# Design review: an antibody Fv against the immunity factor for TNT

The binder covers a mixed surface on the Mycolicibacterium immunity factor for TNT: a helix bearing both acidic and basic side chains, the loop that follows it, and part of a nearby strand. All structures and effects on binding here are a model's predictions, presumably reasonable but never measured.

Target sequence: MNPLSPYRELMSWANRAGYSVTPTDQTNATVFWSDPGGEIRYYCRNEYGQRVSLTRVTREGPEELVLIAATNEVLQRYLIGRFGNVIRDELGLDVLRAPWTVDQVAEGYAVTDMGDDGCRALLRDGSVVAKAPEATLSLLTLVPLSHYMRLSIADLMDSFLDPHGAPLLENGHYA

Starting Fv: VH: EVQLVESGGGLVQPGGSLRLSCAASGFAFSSSAMSWVRQAPGKGPEWVANISPLGLSTHYVDSVKGRFTISRDNAKNSLYLQMNSLRAEDTAVYYCARTDVDLGYMDYWGQGTLVTVSS VL: DIQMTQSPSSLSASVGDRVTVTCRASEFIDKYLNWYQQKPGKAPKVLIYATYVLQSGVPSRFSGSGSGTDFTLTISSLQPEDFATYYCQQSFKKPFTFGQGTKLEIK

Folding the sequences together gives this model.
């Protein structure tokens, strides 16, 4: 089974951001890809257990890790945010505020220091929710994700379509 | 390697028109927002216009609204600025710049093309 | 439109000095503040985005801080290649706006 089946809503969301979806490629990955001439490709793969990985290839560059998610639902929230920002820009909406510092991580979550594997981890109650590489860039990935975890997928999508980002934001602030 | 090459600048009289082009290579052009930024001699940069990755949304600084049109052709990896009703205060070097969709910083800039509006 | 005011407008310093440039926004911009370096005859080059994130390839002697309306670029130990003009830019709300610049000159 592909790692994101059967999420019709995510496929439609990706299409709004200008990405096409191949549900299962030759490597058994779900692939999100831009137009043929300038290719960004995101590969989603099942790992052992419920874990899923997301990697990115830009044109002729190497395949690079973006995120390791504890579950498919965690990865979907990341992708909703990634594509959601593109959708907002296409709609002419203002930049949706994003928390990016360790002190802004959502209540009930923590972000670790860099580990020996070159990743930070997002934790909930001591359990790993996701990992992302790079000392500074991992914060830009994991801190917003901690807030996305508070919402249903539908409410998260609605937040990216709302001019003020509700319900993700309330009066311009993360809850 | 990311490259952005502007062309189409030159000397033009007030009230005239120019069309600037920006040829992009080495990155996913259709997945990037793009901006035109100008810099008058001895002044800081001024953001002029922006276009979303698919081209569905555009924004302009007030001083150029109704006179300038930003556009893109993703099949040709090209960005354009049509400049009409040019004024002396439009004299500047014009840069195209790749713009981050989320954070709005401009991480690659071309070398610029000079536009001079003078009688 | 959000006005960006830089201070000082120019600064003389010696190699090895610690240098601080400030930027103030006319209204709240959270952490959506970017810093650029420009050398004569060249396009600006981004150094720092989102207040404190170093662009790839930028030396660690550059750092950024602040939030809300008041922001600072710091060069901890000035090098000869750092003599340039520095600009802040807000990306919170379109139209994006730049400060007037701070020219850093050799003493």
């Amino acid at each position: 089974m592909n790692p994101l089946s059967p999420y019709r809503e995510l496929m439609s969301w990706a299409n709004r951001a200008g990405y096409s979806v191949t549900p299962t490629d030759q490597t058994n990955a779900t692939v999100f890809w831009s137009d043929p001439g300038g290719e960004i490709r995101y590969y989603c793969r099942n790992e052992y257990g419920q874990r899923v990985s997301l990697t990115r290839v830009t044109r002729e560059g190497p395949e690079e890790l973006v995120l390791i998610a504890a579950t498919n639902e965690v990865l979907q929230r990341y992708l909703i945010g990634r594509f959601g920002n593109v959708i907002r820009d296409e709609l002419g909406l203002d930049v949706l505020r994003a928390p990016w510092t360790v002190d802004q991580v959502a209540e009930g979550y923590a972000v670790t220091d860099m580990g020996d594997d070159g990743c930070r981890a997002l934790l909930r109650d001591g359990s790993v929710v996701a990992k992302a590489p790079e000392a500074t860039l991992s914060l830009l990935t994991l801190v917003p994700l901690s807030h996305y975890m508070r919402l249903s997928i539908a409410d998260l999508m609605d937040s990216f379509l709302d001019p003020h980002g509700a319900p993700l934001l309330e009066n311009g602030h993360y809850a | 390697e990311v490259q952005l090459v502007e062309s189409g600048g030159g000397l033009v009289q007030p009230g005239g028109s120019l069309r600037l082009s920006c040829a992009a290579s080495g990155f996913a052009f259709s997945s990037s927002a793009m901006s035109w930024v100008r810099q008058a001699p001895g002044k800081g940069p001024e953001w002029v216009a922006n276009i979303s990755p698919l081209g569905l949304s555009t924004h302009y600084v007030d001083s150029v609204k109704g006179r300038f049109t930003i556009s893109r052709d993703n099949a040709k990896n090209s960005l354009y600025l049509q400049m009409n009703s040019l004024r002396a205060e439009d004299t500047a070097v014009y840069y195209c710049a790749r713009t981050d969709v989320d954070l709005g910083y401009m991480d690659y800039w071309g070398q610029g093309t000079l536009v001079t509006v003078s009688s | 439109d959000i006005q960006m005011t830089q201070s000082p407008s120019s600064l003389s310093a010696s190699v090895g000095d610690r240098v601080t440039v400030t930027c103030r926004a006319s209204e709240f911009i959270d952490k959506y503040l970017n810093w650029y370096q420009q050398k004569p005859g060249k396009a600006p080059k981004v150094l720092i985005y989102a207040t404190y994130v170093l662009q790839s390839g930028v030396p660690s002697r550059f750092s950024g801080s602040g939030s809300g309306t008041d922001f600072t670029l710091t060069i901890s130990s000035l090098q000869p290649e750092d003599f340039a003009t520095y600009y802040c830019q807000q990306s919170f709300k379109k139209p994006f706006t730049f400060g007037q610049g701070t020219k850093l000159e050799i003493k």

Numbering is sequential along each chain, not by an antibody scheme. Binder residues carry VH or VL, and all others belong to the target. At the start, the second and third VH loops meet the helix from Arg82 to Glu90, while VL covers the loop around Arg97 and Trp100. Each candidate is built on and compared with the incumbent, the best design so far.

## VH L54I and VH S57D

Once VH L54I and VH S57D are introduced, the binder is predicted to hold the target far more loosely. In the incumbent, VH Leu54 lies against Gly18 and Glu90, and VH Ser57 hydrogen-bonds to the Gly92 backbone. The candidate cannot be placed reliably. An aspartate near Glu90 may be repelled, but its effect is inseparable from the isoleucine's. The starting design stays.

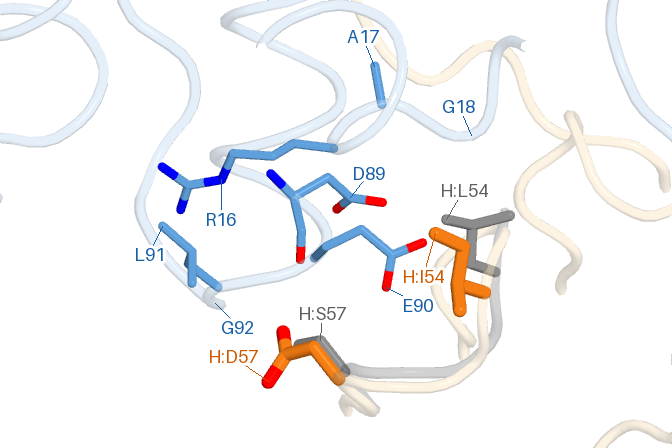
VH L54I and VH S57D near target Gly18, Glu90 and Gly92, with old side chains gray, new ones orange and target residues blue. In every panel, a dashed line is a polar contact in that particular model; the description keeps to bonds found in a majority of the models.

## VH S30G and VL D30L

With VH S30G and VL D30L in place, predicted binding is far worse. VH Ser30 only grazes Asp35, whereas VL Asp30 forms a salt bridge with Arg97 that leucine cannot make. That loss is a plausible cause, though no dependable pose emerges to support it. Neither mutation is kept.

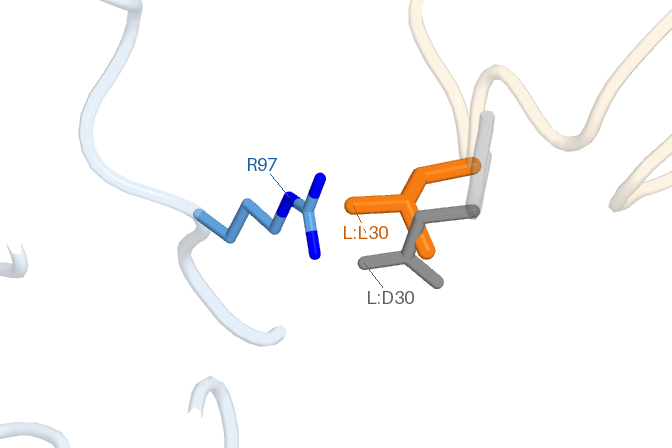
VL D30L beside target Arg97.

## VH L56I and VL D30G

The VH L56I and VL D30G candidate is expected to associate far less readily than the incumbent. VH Leu56 rests on Glu90 and bonds to it through the backbone. The new pose is uncertain, but glycine at VL 30 has no charge to offer Arg97. Both mutations are dropped.

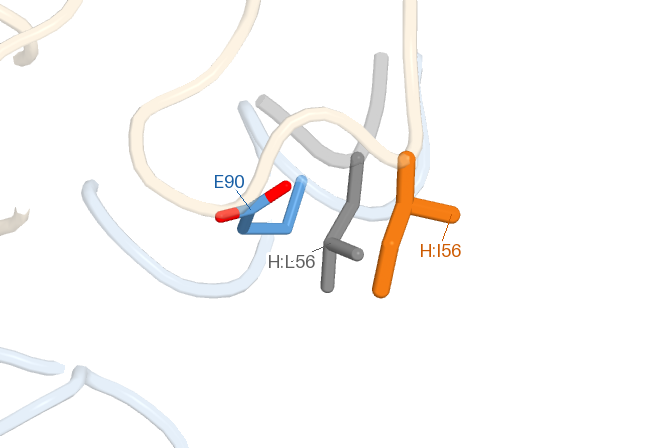
VH L56I beside target Glu90.

## VH L56H and VL F92L

Once VH L56H and VL F92L are made, modelled binding is far tighter. VH His56 keeps the leucine's contacts with Glu90 and adds a hydrogen bond, suggesting that a donor suits this carboxylate. VL Leu92 lies against Arg97 as the phenylalanine did. Either mutation may contribute, and this candidate becomes the incumbent.

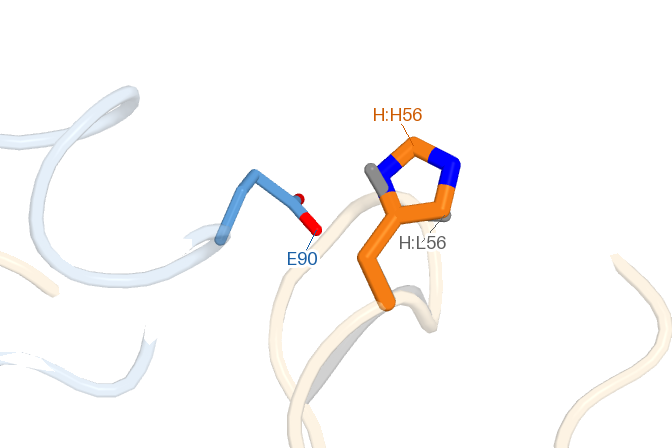
VH L56H beside target Glu90.

## VL S91R and VL L92N

With VL S91R and VL L92N, the binder is predicted to bind far worse. VL 91 only brushes Val95 as either residue, and VL Asn92 trades packing against Arg97 for a hydrogen bond. Elsewhere, VL Val53 gains contact with Leu140, but VL Lys94 loses its salt bridge to Asp89. The losses seem to outweigh the gains, and the incumbent stands.

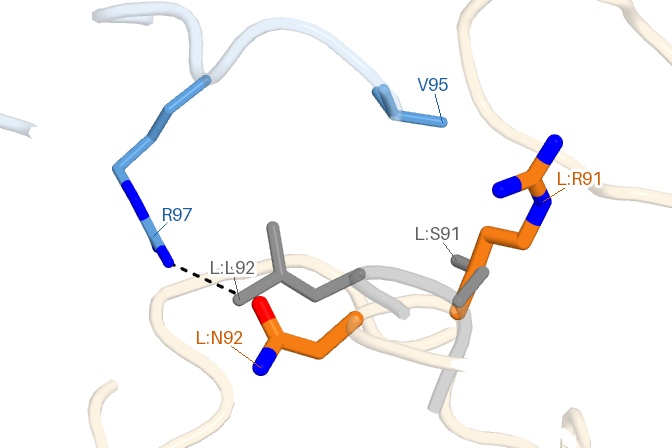
VL S91R and VL L92N near target Val95 and Arg97.

## VH G26H and VL D30S

The VH G26H and VL D30S candidate is computed to associate far less readily. VH 26 remains at the fringe of Arg59, while VL Ser30 gives up the salt bridge and merely skims Arg97 and Trp100. VH His56 and VH His59 also lose their packing against Glu90 and Gly92, respectively. Suspicion again falls on the missing acid, and the pair is discarded.

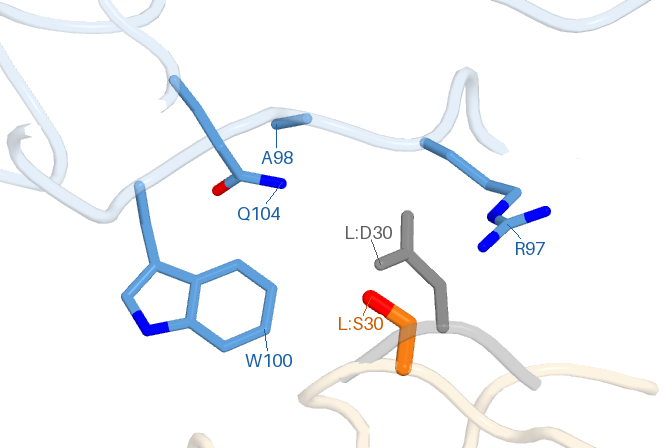
VL D30S near target Arg97 and Trp100.

## VH S52N and VL L92E

Once VH S52N and VL L92E are introduced, predicted binding is far looser. VH Ser52 fits against Asp89 and Glu90, hydrogen-bonding to the latter, so asparagine may crowd the site. Glutamate may also replace the packing of VL Leu92 poorly, despite its charge complementing Arg97. Without a reliable pose, both ideas are conjecture. The incumbent remains.

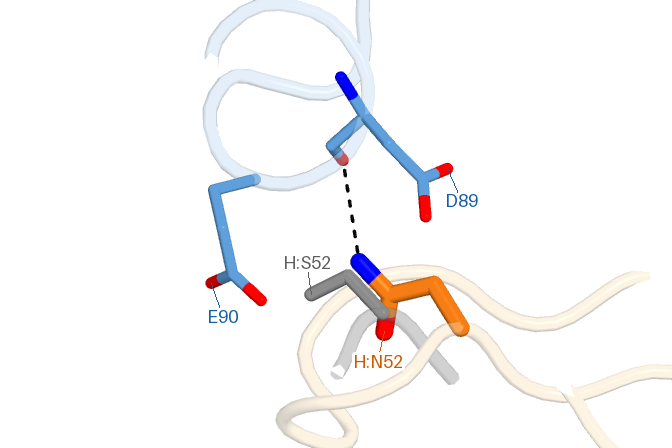
VH S52N beside target Asp89 and Glu90.

## VH H56R and VL K94R

With VH H56R and VL K94R in place, the binder is expected to bind better. VL Arg94 preserves the salt bridge to Asp89 and adds a hydrogen bond to the Leu93 backbone, plausibly because arginine offers more donors. VH Arg56 retains the packing and backbone bond to Glu90 but loses the histidine's extra bond, and VH Ser57 no longer rests on Glu90. The credit cannot be divided, and both mutations carry forward.

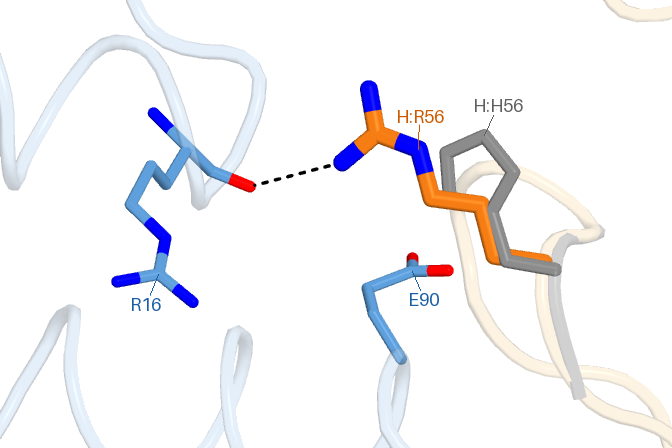
VH H56R near target Arg16 and Glu90.

## VH A28P and VH L103Y

The VH A28P and VH L103Y candidate is predicted to associate more readily. VH Pro28 keeps the alanine's contacts with Glu39 and Ile40 and extends to Thr58 and Arg59. VH Tyr103 settles against Leu140, which the leucine scarcely reached. Fuller packing at either site could explain the gain, and this becomes the incumbent.

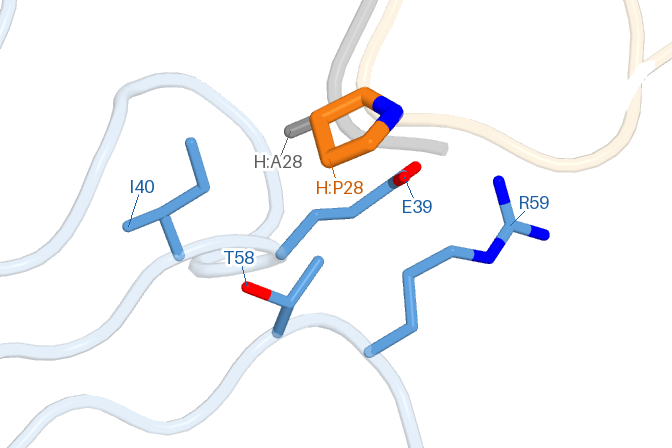
VH A28P among target Glu39, Ile40, Thr58 and Arg59.

## VH R56W and VL S91Y

Once VH R56W and VL S91Y are made, modelled binding is looser. In this incumbent, VH Arg56 also hydrogen-bonds to the Arg16 backbone. Tryptophan keeps the Glu90 contacts but loses that bond, which may account for the decline. VL Tyr91 adds bulk while hardly meeting Val95 or Trp100. Neither is retained.

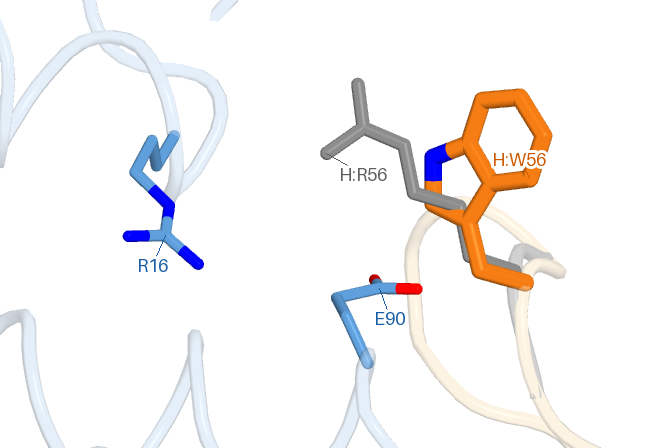
VH R56W near target Arg16 and Glu90.

## VH L54I and VH D102S

With VH L54I and VH D102S, predicted binding is far worse. VH Ile54 holds Glu90 but loses Gly18, and VH Ser102 keeps the hydrogen bond to Asn85 but forfeits the salt bridge with Arg82. The contacts of VH Pro28 with Arg59 and VH Arg56 with Arg16 also disappear. Both shape and charge may matter here, and the incumbent is unchanged.

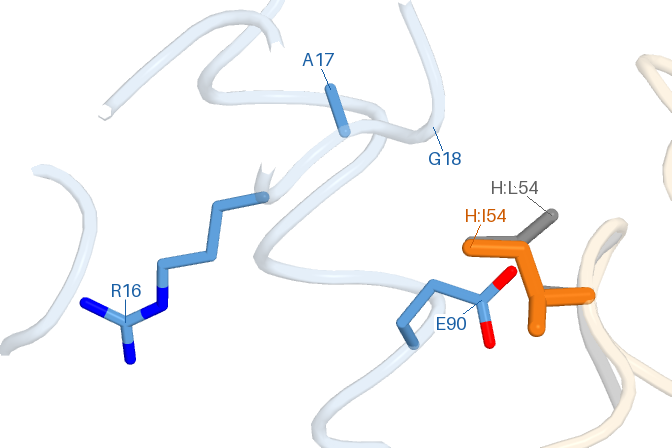
VH L54I near target Arg16, Gly18 and Glu90.

## VH S52K and VL R94G

The VH S52K and VL R94G candidate is expected to associate far less readily. It has no trustworthy pose. Lysine may be too long for the space VH Ser52 occupies against Asp89 and Glu90, and glycine cannot reproduce the salt bridge from VL Arg94 to Asp89. Both are set aside.

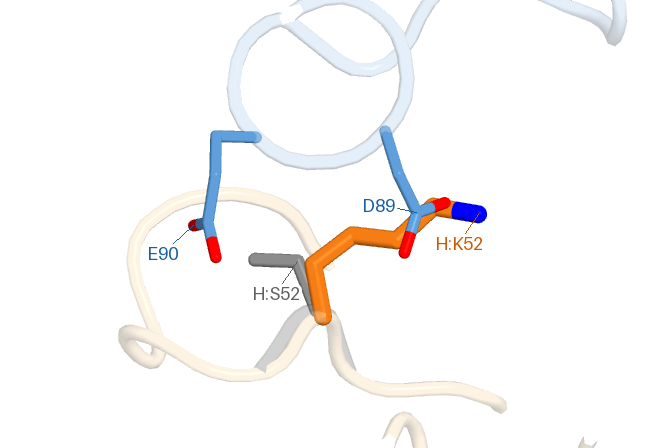
VH S52K laid onto the incumbent's pose, beside target Asp89 and Glu90.

## VH S57T and VL L92G

Once VH S57T and VL L92G are introduced, computed binding is far looser. The hydrogen bond from VH 57 shifts from the Asp89 backbone to that of Glu90, and the threonine touches Gly92. VL Gly92 nearly loses Arg97, and the VL Asp30 salt bridge breaks, although VL Phe28 gains a backbone bond to Arg97. The leucine may therefore help position that arginine. The incumbent holds.

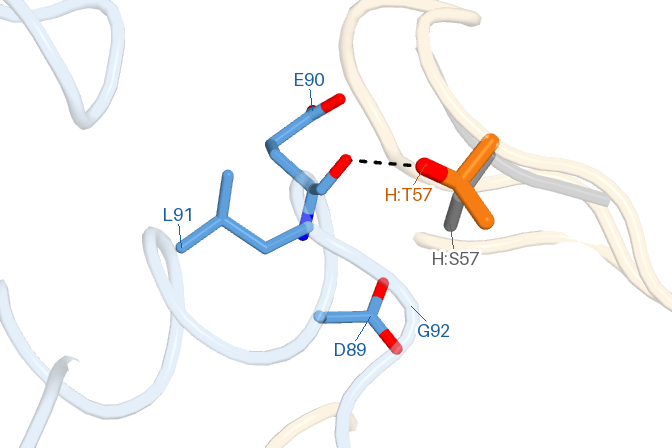
VH S57T near target Asp89, Glu90 and Gly92.

## VH G55V and VH S57R

With VH G55V and VH S57R in place, the binder is predicted to bind far worse. VH Gly55 has little contact with Glu90 but may permit a turn that valine resists, and arginine may not fit where VH Ser57 meets the Asp89 backbone. The pose is too uncertain to tell, and neither mutation is kept.

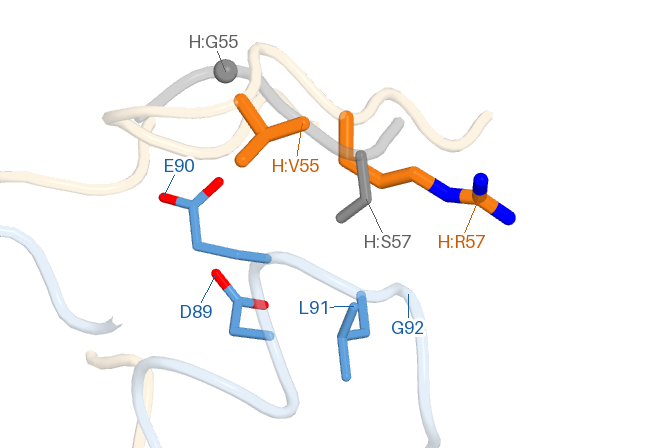
VH G55V and VH S57R near target Asp89, Glu90 and Gly92.

## VH A28P, L56R and L103Y with VL F92L and K94R

The best design overall carries these five mutations and is predicted to bind far better than the start, with a confidently modelled interface.

Final Fv: VH: EVQLVESGGGLVQPGGSLRLSCAASGFPFSSSAMSWVRQAPGKGPEWVANISPLGRSTHYVDSVKGRFTISRDNAKNSLYLQMNSLRAEDTAVYYCARTDVDYGYMDYWGQGTLVTVSS VL: DIQMTQSPSSLSASVGDRVTVTCRASEFIDKYLNWYQQKPGKAPKVLIYATYVLQSGVPSRFSGSGSGTDFTLTISSLQPEDFATYYCQQSLKRPFTFGQGTKLEIK

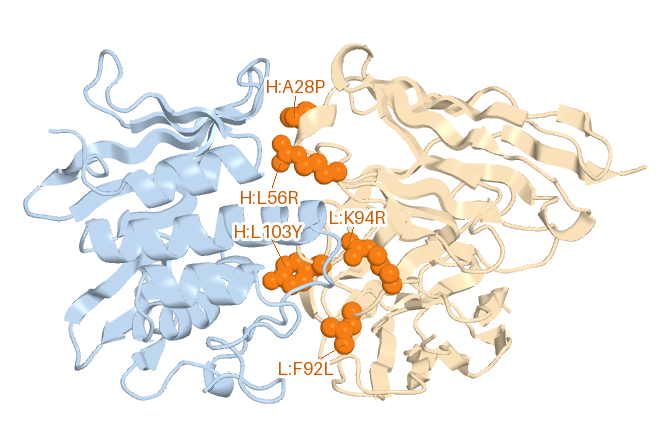
The whole final complex, with the target pale blue, the binder pale orange and side chains that differ from the start as orange spheres.

## What this target wants

Because mutations come in pairs, every preference for a single position is an inference. On the helix, the predictions favor hydrogen bonding around Asp89 and Glu90, with small serines at VH 52 and VH 57, histidine or arginine at VH 56, and arginine at VL 94. They also favor leucine at VH 54 and an aspartate at VH 102 facing Arg82.

On the loop, they favor holding Arg97 between VL Asp30 and a hydrophobic VL Leu92, alongside the unvaried VL Phe28 and VL Tyr32. VH Pro28 and VH Tyr103 extend the packing. The predictions argue against removing any of the three salt bridges, enlarging the small residues of the second VH loop, adding bulk at VL 91, or making VL 92 polar or tiny.